Designing a nanobody against a putative pre-16S rRNA nuclease

The target is a bacterial protein annotated as a putative pre-16S rRNA nuclease. The site is one face of a helix, with a neighboring strand and loops. All structures here are modeled, and every statement about binding is a prediction from those models rather than a measurement.

Target sequence: MVIISFDVGVKRIGVAVCDANQIIASPLKTLINNNNLDIELKKIFKEYNPEKILIGNPVNMDGSKNNSIDFIEKFVNKIKNLFPDKEIIFWDERLTSKDAEEIMIKANTSRKKRKNKIDMVAAALILRSYLNSNRLR

Starting nanobody: EVQLLESGGGLVQPGGSLRLSCAASGRTFSRYSMAWFRQAPGKERELVSEIFRSGSTNYADSVKGRFTISRDNSKNTLYLQMNSLKPEDTAVYYCNALSLIRGTNSDYWGQGTLVTVSS

In silico complex, binder last:
């Protein structure tokens, strides 16, 4: 079954999905965190119908009181409101925009829209990490 | 892991007030983002209000100006003050705690408390 992952930012949200066999995590798109987000999420969920949702957790924010993560908490509650039966798992991984950009450069140096793709690649790295963790179990 | 227990529901007339409480046990309450959801008969569960770990709050449009969410971390308790209640506020109200700890269930739910607004 398909798993979807989100790398949630203040302005942009990276999205990745896996194949039905949960072997390959692939970047899907980057969403804008604006008033149209609900519509875009509904389109994605209609197309892929994931049973599991993975949310990237900034590792450096664990346990602190910090307004910088309110947007993640808000996004999760939006998902709960829109898709109440979907399982949500946080997967904290030491991913940075630097790591995502480095992988994009190695994988596809010919693309010029790297900024829009950094977030969706980060989402794919989160999902890949999760899939690899489950395989080793 | 955290256990949540709601209380304060009941029957009230339109225009009345109720205060819901949610007592949390287990892990330190301040680590959780908290929220109230509600589910009316025959309807899907909906977000009513949320209070983030930062203390910032948010409300559904249908309850703005009438409901107030608050938390007391020293008592491990979440509150929902509901004023100017309407029949459409009739629902089971659920307390929710959101944990950002990886690889585990990210949210915890209470069993709910029934609020009935009826003459």

Numbering is sequential along each chain, without an antibody scheme. Initially, CDR2 lies along the helix near target D70 and E73, CDR3 covers target F90, and framework residues meet target K80 and N81. Each round edits the best design so far, called the parent sequence.

Round 1 is A35K, and computed binding goes down sharply. Binder A35, in CDR1, only grazes target N77, and the lysine variant has no reliable pose. A long, charged side chain probably lacks room there.

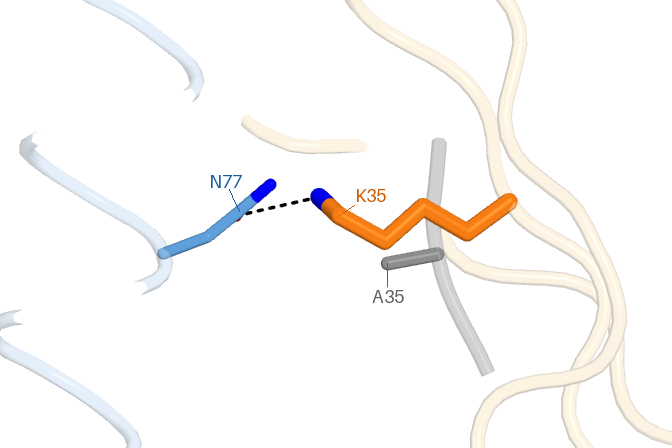
A35K beside target N77, with the old side chain in gray, the new one in orange and target residues in blue. Throughout, dashed lines are the polar contacts of just the one model drawn; the discussion ignores those that don't recur across predictions.

Round 2, S56N+N105S, scores above the parent sequence and replaces it. In CDR2, the longer asparagine hydrogen bonds to target D70, which serine only brushed. In CDR3, S105 lightly touches target E87, I88 and I89, where asparagine had no steady contact. Binder L100 loses its backbone hydrogen bond to target N57. Either edit could explain the gain.

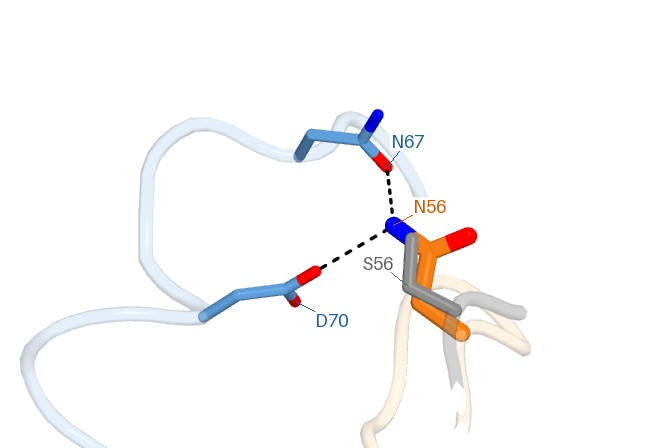
S56N with target N67 and D70.

Round 3 tries F52L, which is predicted to be deleterious. Both side chains at this CDR2 position pack against target D70, E73 and K74, and binder R102 even gains a hydrogen bond to the target D92 backbone. The contacts don't explain the drop, though a broad ring may cover the helix better.

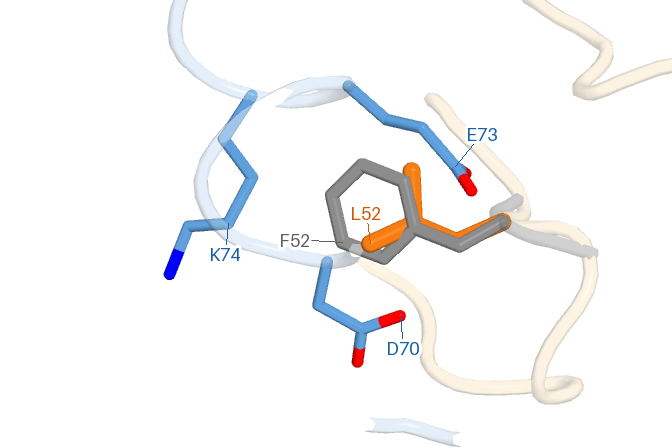
F52L with target D70, E73 and K74.

In round 4, L98P scores far below the parent sequence. The CDR3 leucine rests on target V76 and F90, while proline yields no dependable pose. It likely both removes hydrophobic packing and constrains the loop backbone.

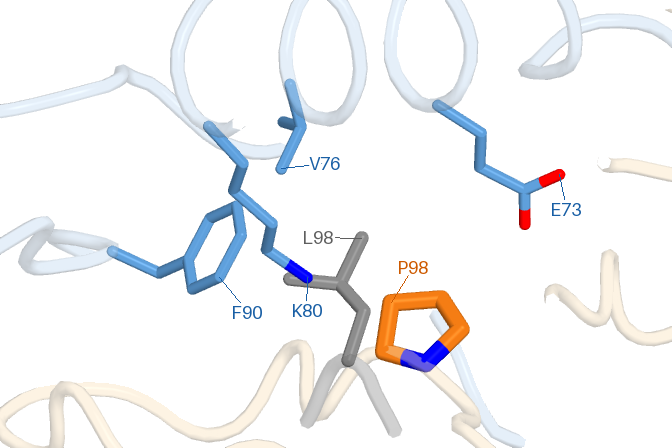
L98P with target E73, V76, K80 and F90.

With E50K+L100V in round 5, computed binding falls steeply. Binder E50 in CDR2 had hydrogen bonded to target N77, and L100 in CDR3 had packed on target F90. The model cannot place this variant with confidence, and the charge reversal, the shorter side chain or both may be responsible.

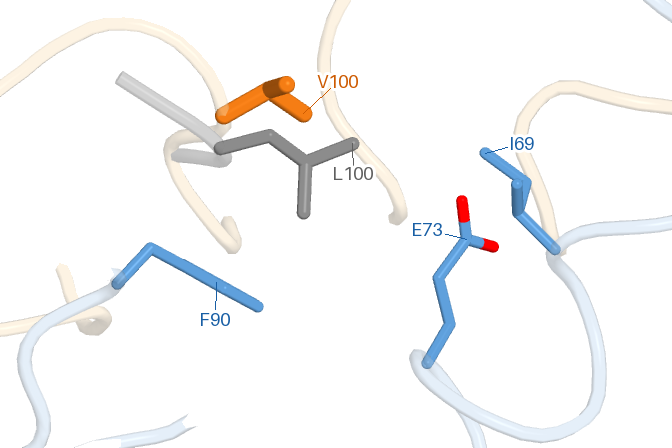
L100V, laid onto the earlier pose, with target I69, E73 and F90.

Round 6, S33Y, is predicted to be strongly deleterious. In CDR1, tyrosine still packs on target E73 but trades serine's hydrogen bond to it for one to target N77. Framework F37 and L47 lose their contacts with target K80 and N81, suggesting that the bulky ring pries the framework away.

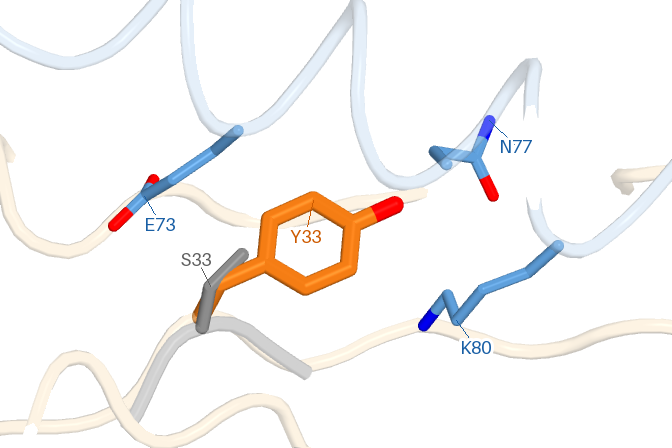
S33Y with target E73, N77 and K80.

Round 7 brings F52N+S54D, which scores well below the parent sequence. These CDR2 edits remove the ring lying on the helix and the serine that hydrogen bonds to target N67 and D70. No convincing pose emerges. Lost packing and repulsion between the new aspartate and target D70 are both plausible causes.

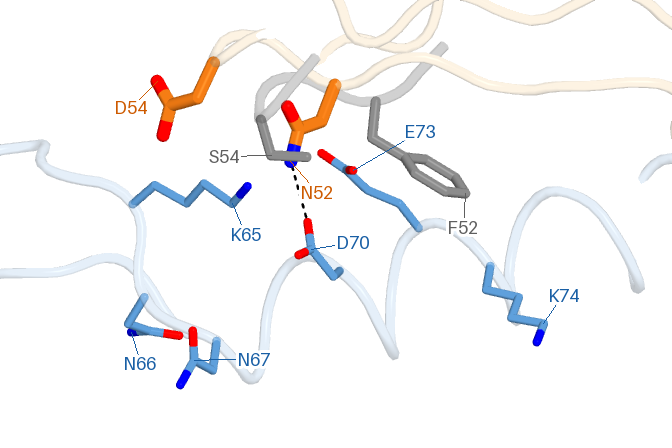
F52N+S54D with target N67, D70, E73 and K74.

For round 8, S99Y+I101G, computed binding goes up, and both edits are kept. Each old CDR3 residue only skimmed target F90. Y99 makes no steady contact, while the G101 backbone hydrogen bonds to target N57. The pose shifts: binder L100 gains packing on target I72 and E73, and framework E44 reaches target P84. Meanwhile, binder S33 loses its hydrogen bond to target E73, and binder R102 its packing on target W91 and salt bridge to target D92. Glycine's flexibility may let the loop resettle, but its effect isn't isolated.

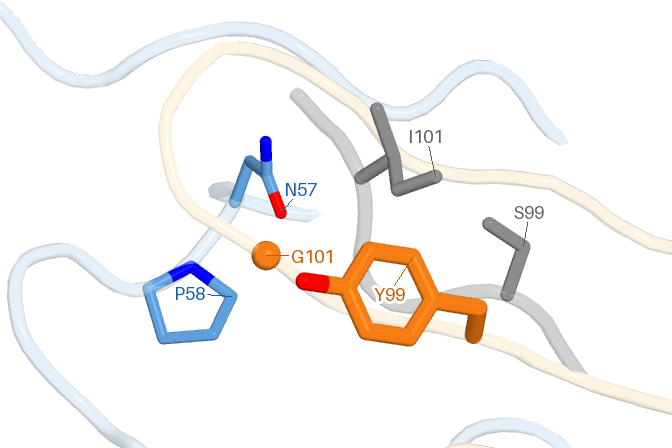
S99Y+I101G with target N57 and P58, the old binder laid onto the new pose.

Round 9, S105D+D107H, sends computed binding down a long way. In this parent sequence, binder S105 hydrogen bonds to target N57 and packs on target F90; aspartate does neither. Nearby in CDR3, H107 merely packs on target K80, where D107 formed a salt bridge. Framework packing on target P84 and N81 also goes, and these losses apparently outweigh a restored salt bridge from binder R102 to target D92.

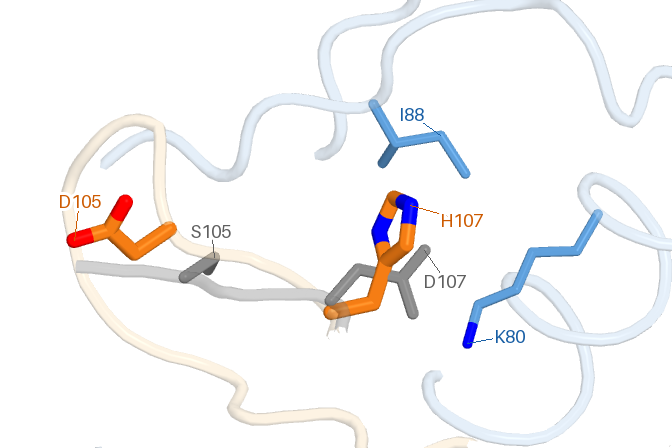
S105D+D107H with target K80 and I88, the old binder laid onto the new pose.

In round 10, N58Y+T104S is predicted to be highly deleterious. Binder N58 in CDR2 and T104 in CDR3 have only glancing contact with target K74 and N57, respectively, yet the variant has no trustworthy pose. Such light contacts leave the result unexplained.

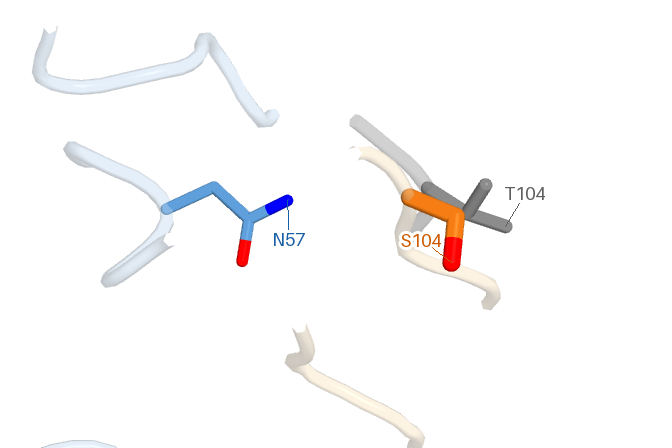
T104S beside target N57.

Round 11 pairs N58Q+D107W and scores below the parent sequence. Glutamine grazes target K74 much as asparagine did. Tryptophan packs on target K80 and I88 but gives up the salt bridge. Framework contacts rearrange too, with binder L47 losing its backbone hydrogen bond to target N81. Added bulk seems a poor substitute for the charge pair.

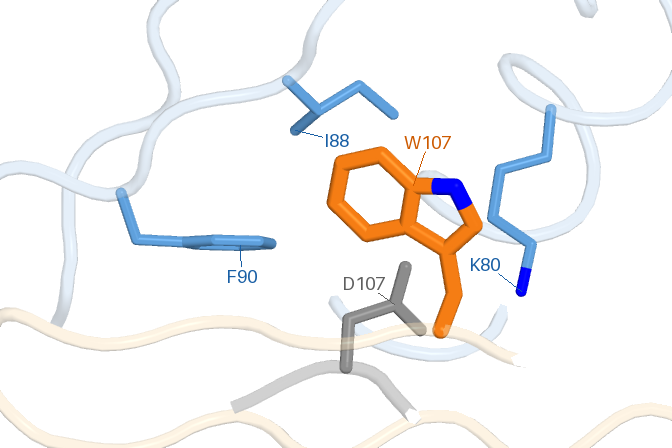
D107W with target K80, I88 and F90.

Computed binding goes down in round 12, with R53K+L100H. At CDR2 position 53, arginine brushes target G63, I69 and E73, and lysine only I69. H100 keeps leucine's packing on target E73 and F90 but loses P58 and I72, and binder G101 loses its bond to target N57. A polar ring may suit this largely hydrophobic spot less well.

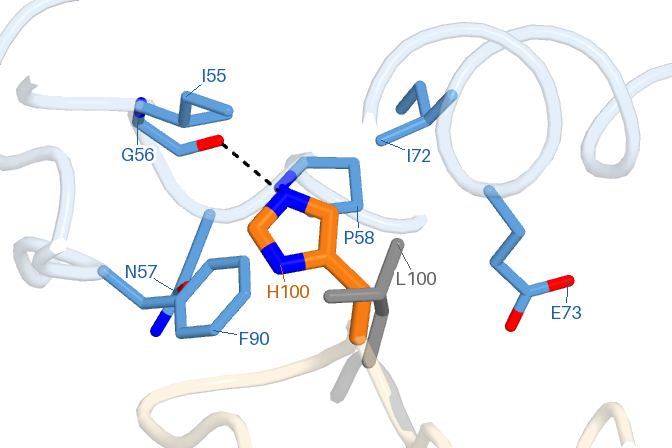
L100H with target N57, P58, I72, E73 and F90.

Round 13, N58V+S105L, scores far below the parent sequence. Binder V58 has no steady contact. L105 gives up serine's hydrogen bond to target N57, packs on target K80, I88 and F90, and forms a backbone hydrogen bond with I88. However, binder L98 comes off target E73 and F90, and binder E44 off target P84. The new leucine may be displacing more valuable packing.

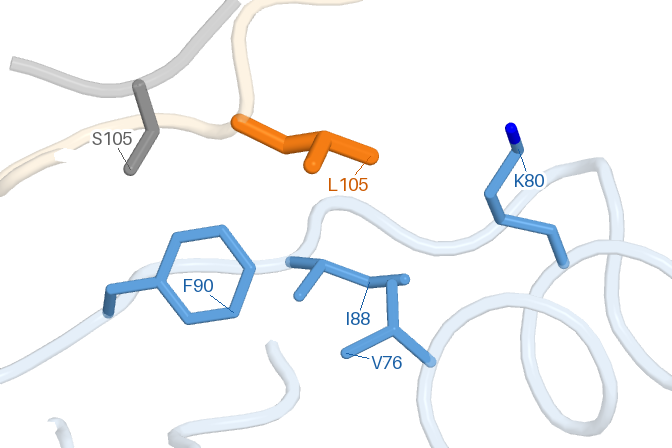
S105L with target V76, K80, I88 and F90, the old binder laid onto the new pose.

Round 14 tests N56H, which is predicted to be neutral, so the parent sequence stays. Histidine only brushes target D70, and binder L100 loses its packing on target E73. The asparagine's hydrogen bond to D70 therefore looks dispensable in this background.

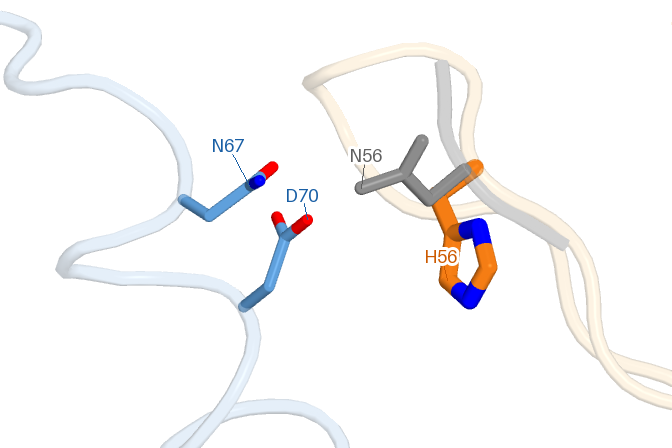
N56H with target N67 and D70.

With N56V+D107S in round 15, computed binding drops heavily. The edits remove a hydrogen bond to target D70 and the salt bridge to target K80, and the pose becomes uncertain. Round 14 makes the salt bridge the likelier culprit, although valine could carry its own penalty.

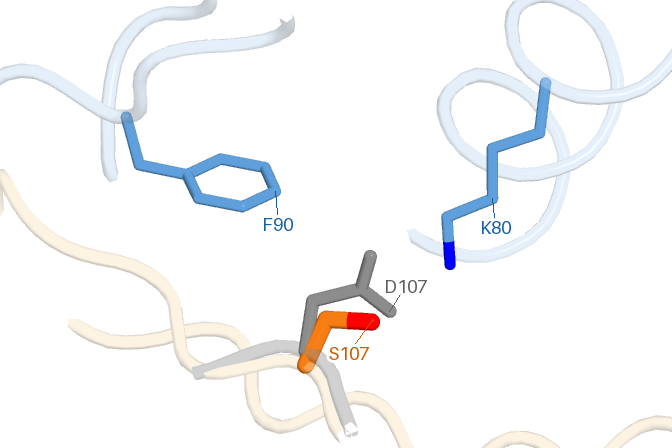
D107S, laid onto the earlier pose, with target K80 and F90.

Round 16, Y99K, scores above the parent sequence and is adopted. Neither side chain steadily touches the target, so the effect is presumably indirect, perhaps through loop shape or charge. Binder R53 gains a salt bridge to target E73, and binder R102 a backbone hydrogen bond with target M61. Binder L100 swaps packing on target E73 for N57, while binder S105 loses its hydrogen bond to N57.

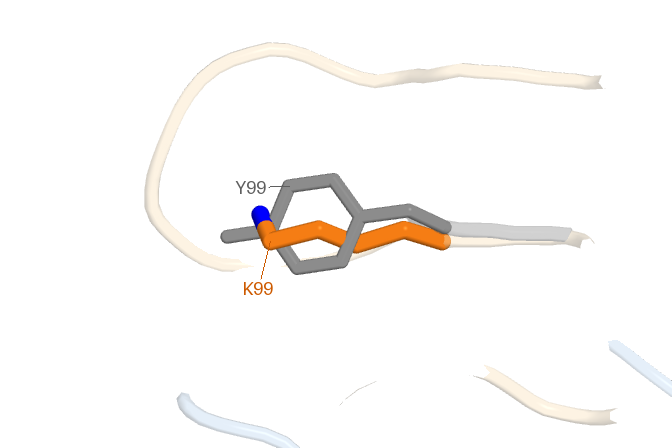
Y99K, with no target residue near enough to draw.

The best design overall carries S56N+S99K+I101G+N105S. It scores far above the starting nanobody, and its predicted interface is confident.

Final nanobody: EVQLLESGGGLVQPGGSLRLSCAASGRTFSRYSMAWFRQAPGKERELVSEIFRSGNTNYADSVKGRFTISRDNSKNTLYLQMNSLKPEDTAVYYCNALKLGRGTSSDYWGQGTLVTVSS

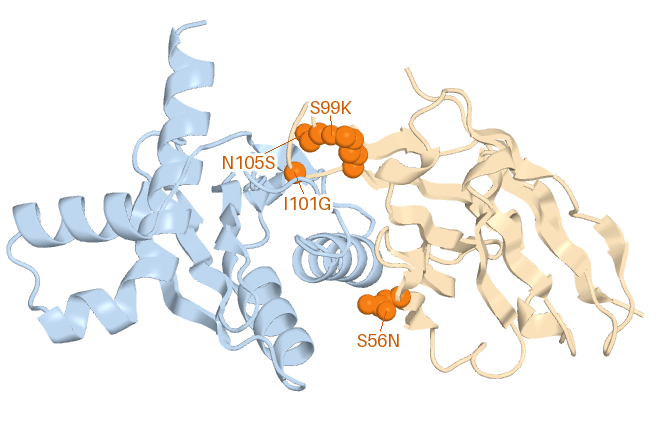
The final complex, with the target in pale blue, the binder in pale orange and the changed side chains as orange spheres.

For this target, the predictions favor hydrophobic CDR3 packing flanked by charge pairs. Binder L98 and L100 cover target V76, I72 and F90, and an aromatic at binder 52 lies along the helix. Binder D107 pairs with target K80, and binder R53 with target E73. Every variant lacking D107 scores lower, though each also carries another edit. Binder E50 and S54 supply hydrogen bonds to target N77 and D70, while framework F37, E44 and L47 hold target K80, P84 and N81.

The predictions also favor small residues at binder 33 and 35 and lysine over tyrosine at 99. Glycine at 101 and serine at 105 are favored on evidence from paired edits only, and position 56 accepts asparagine or histidine. Avoid proline at 98, a smaller replacement for F52, and bulk that adds local contacts at the expense of the framework or the CDR3 leucines.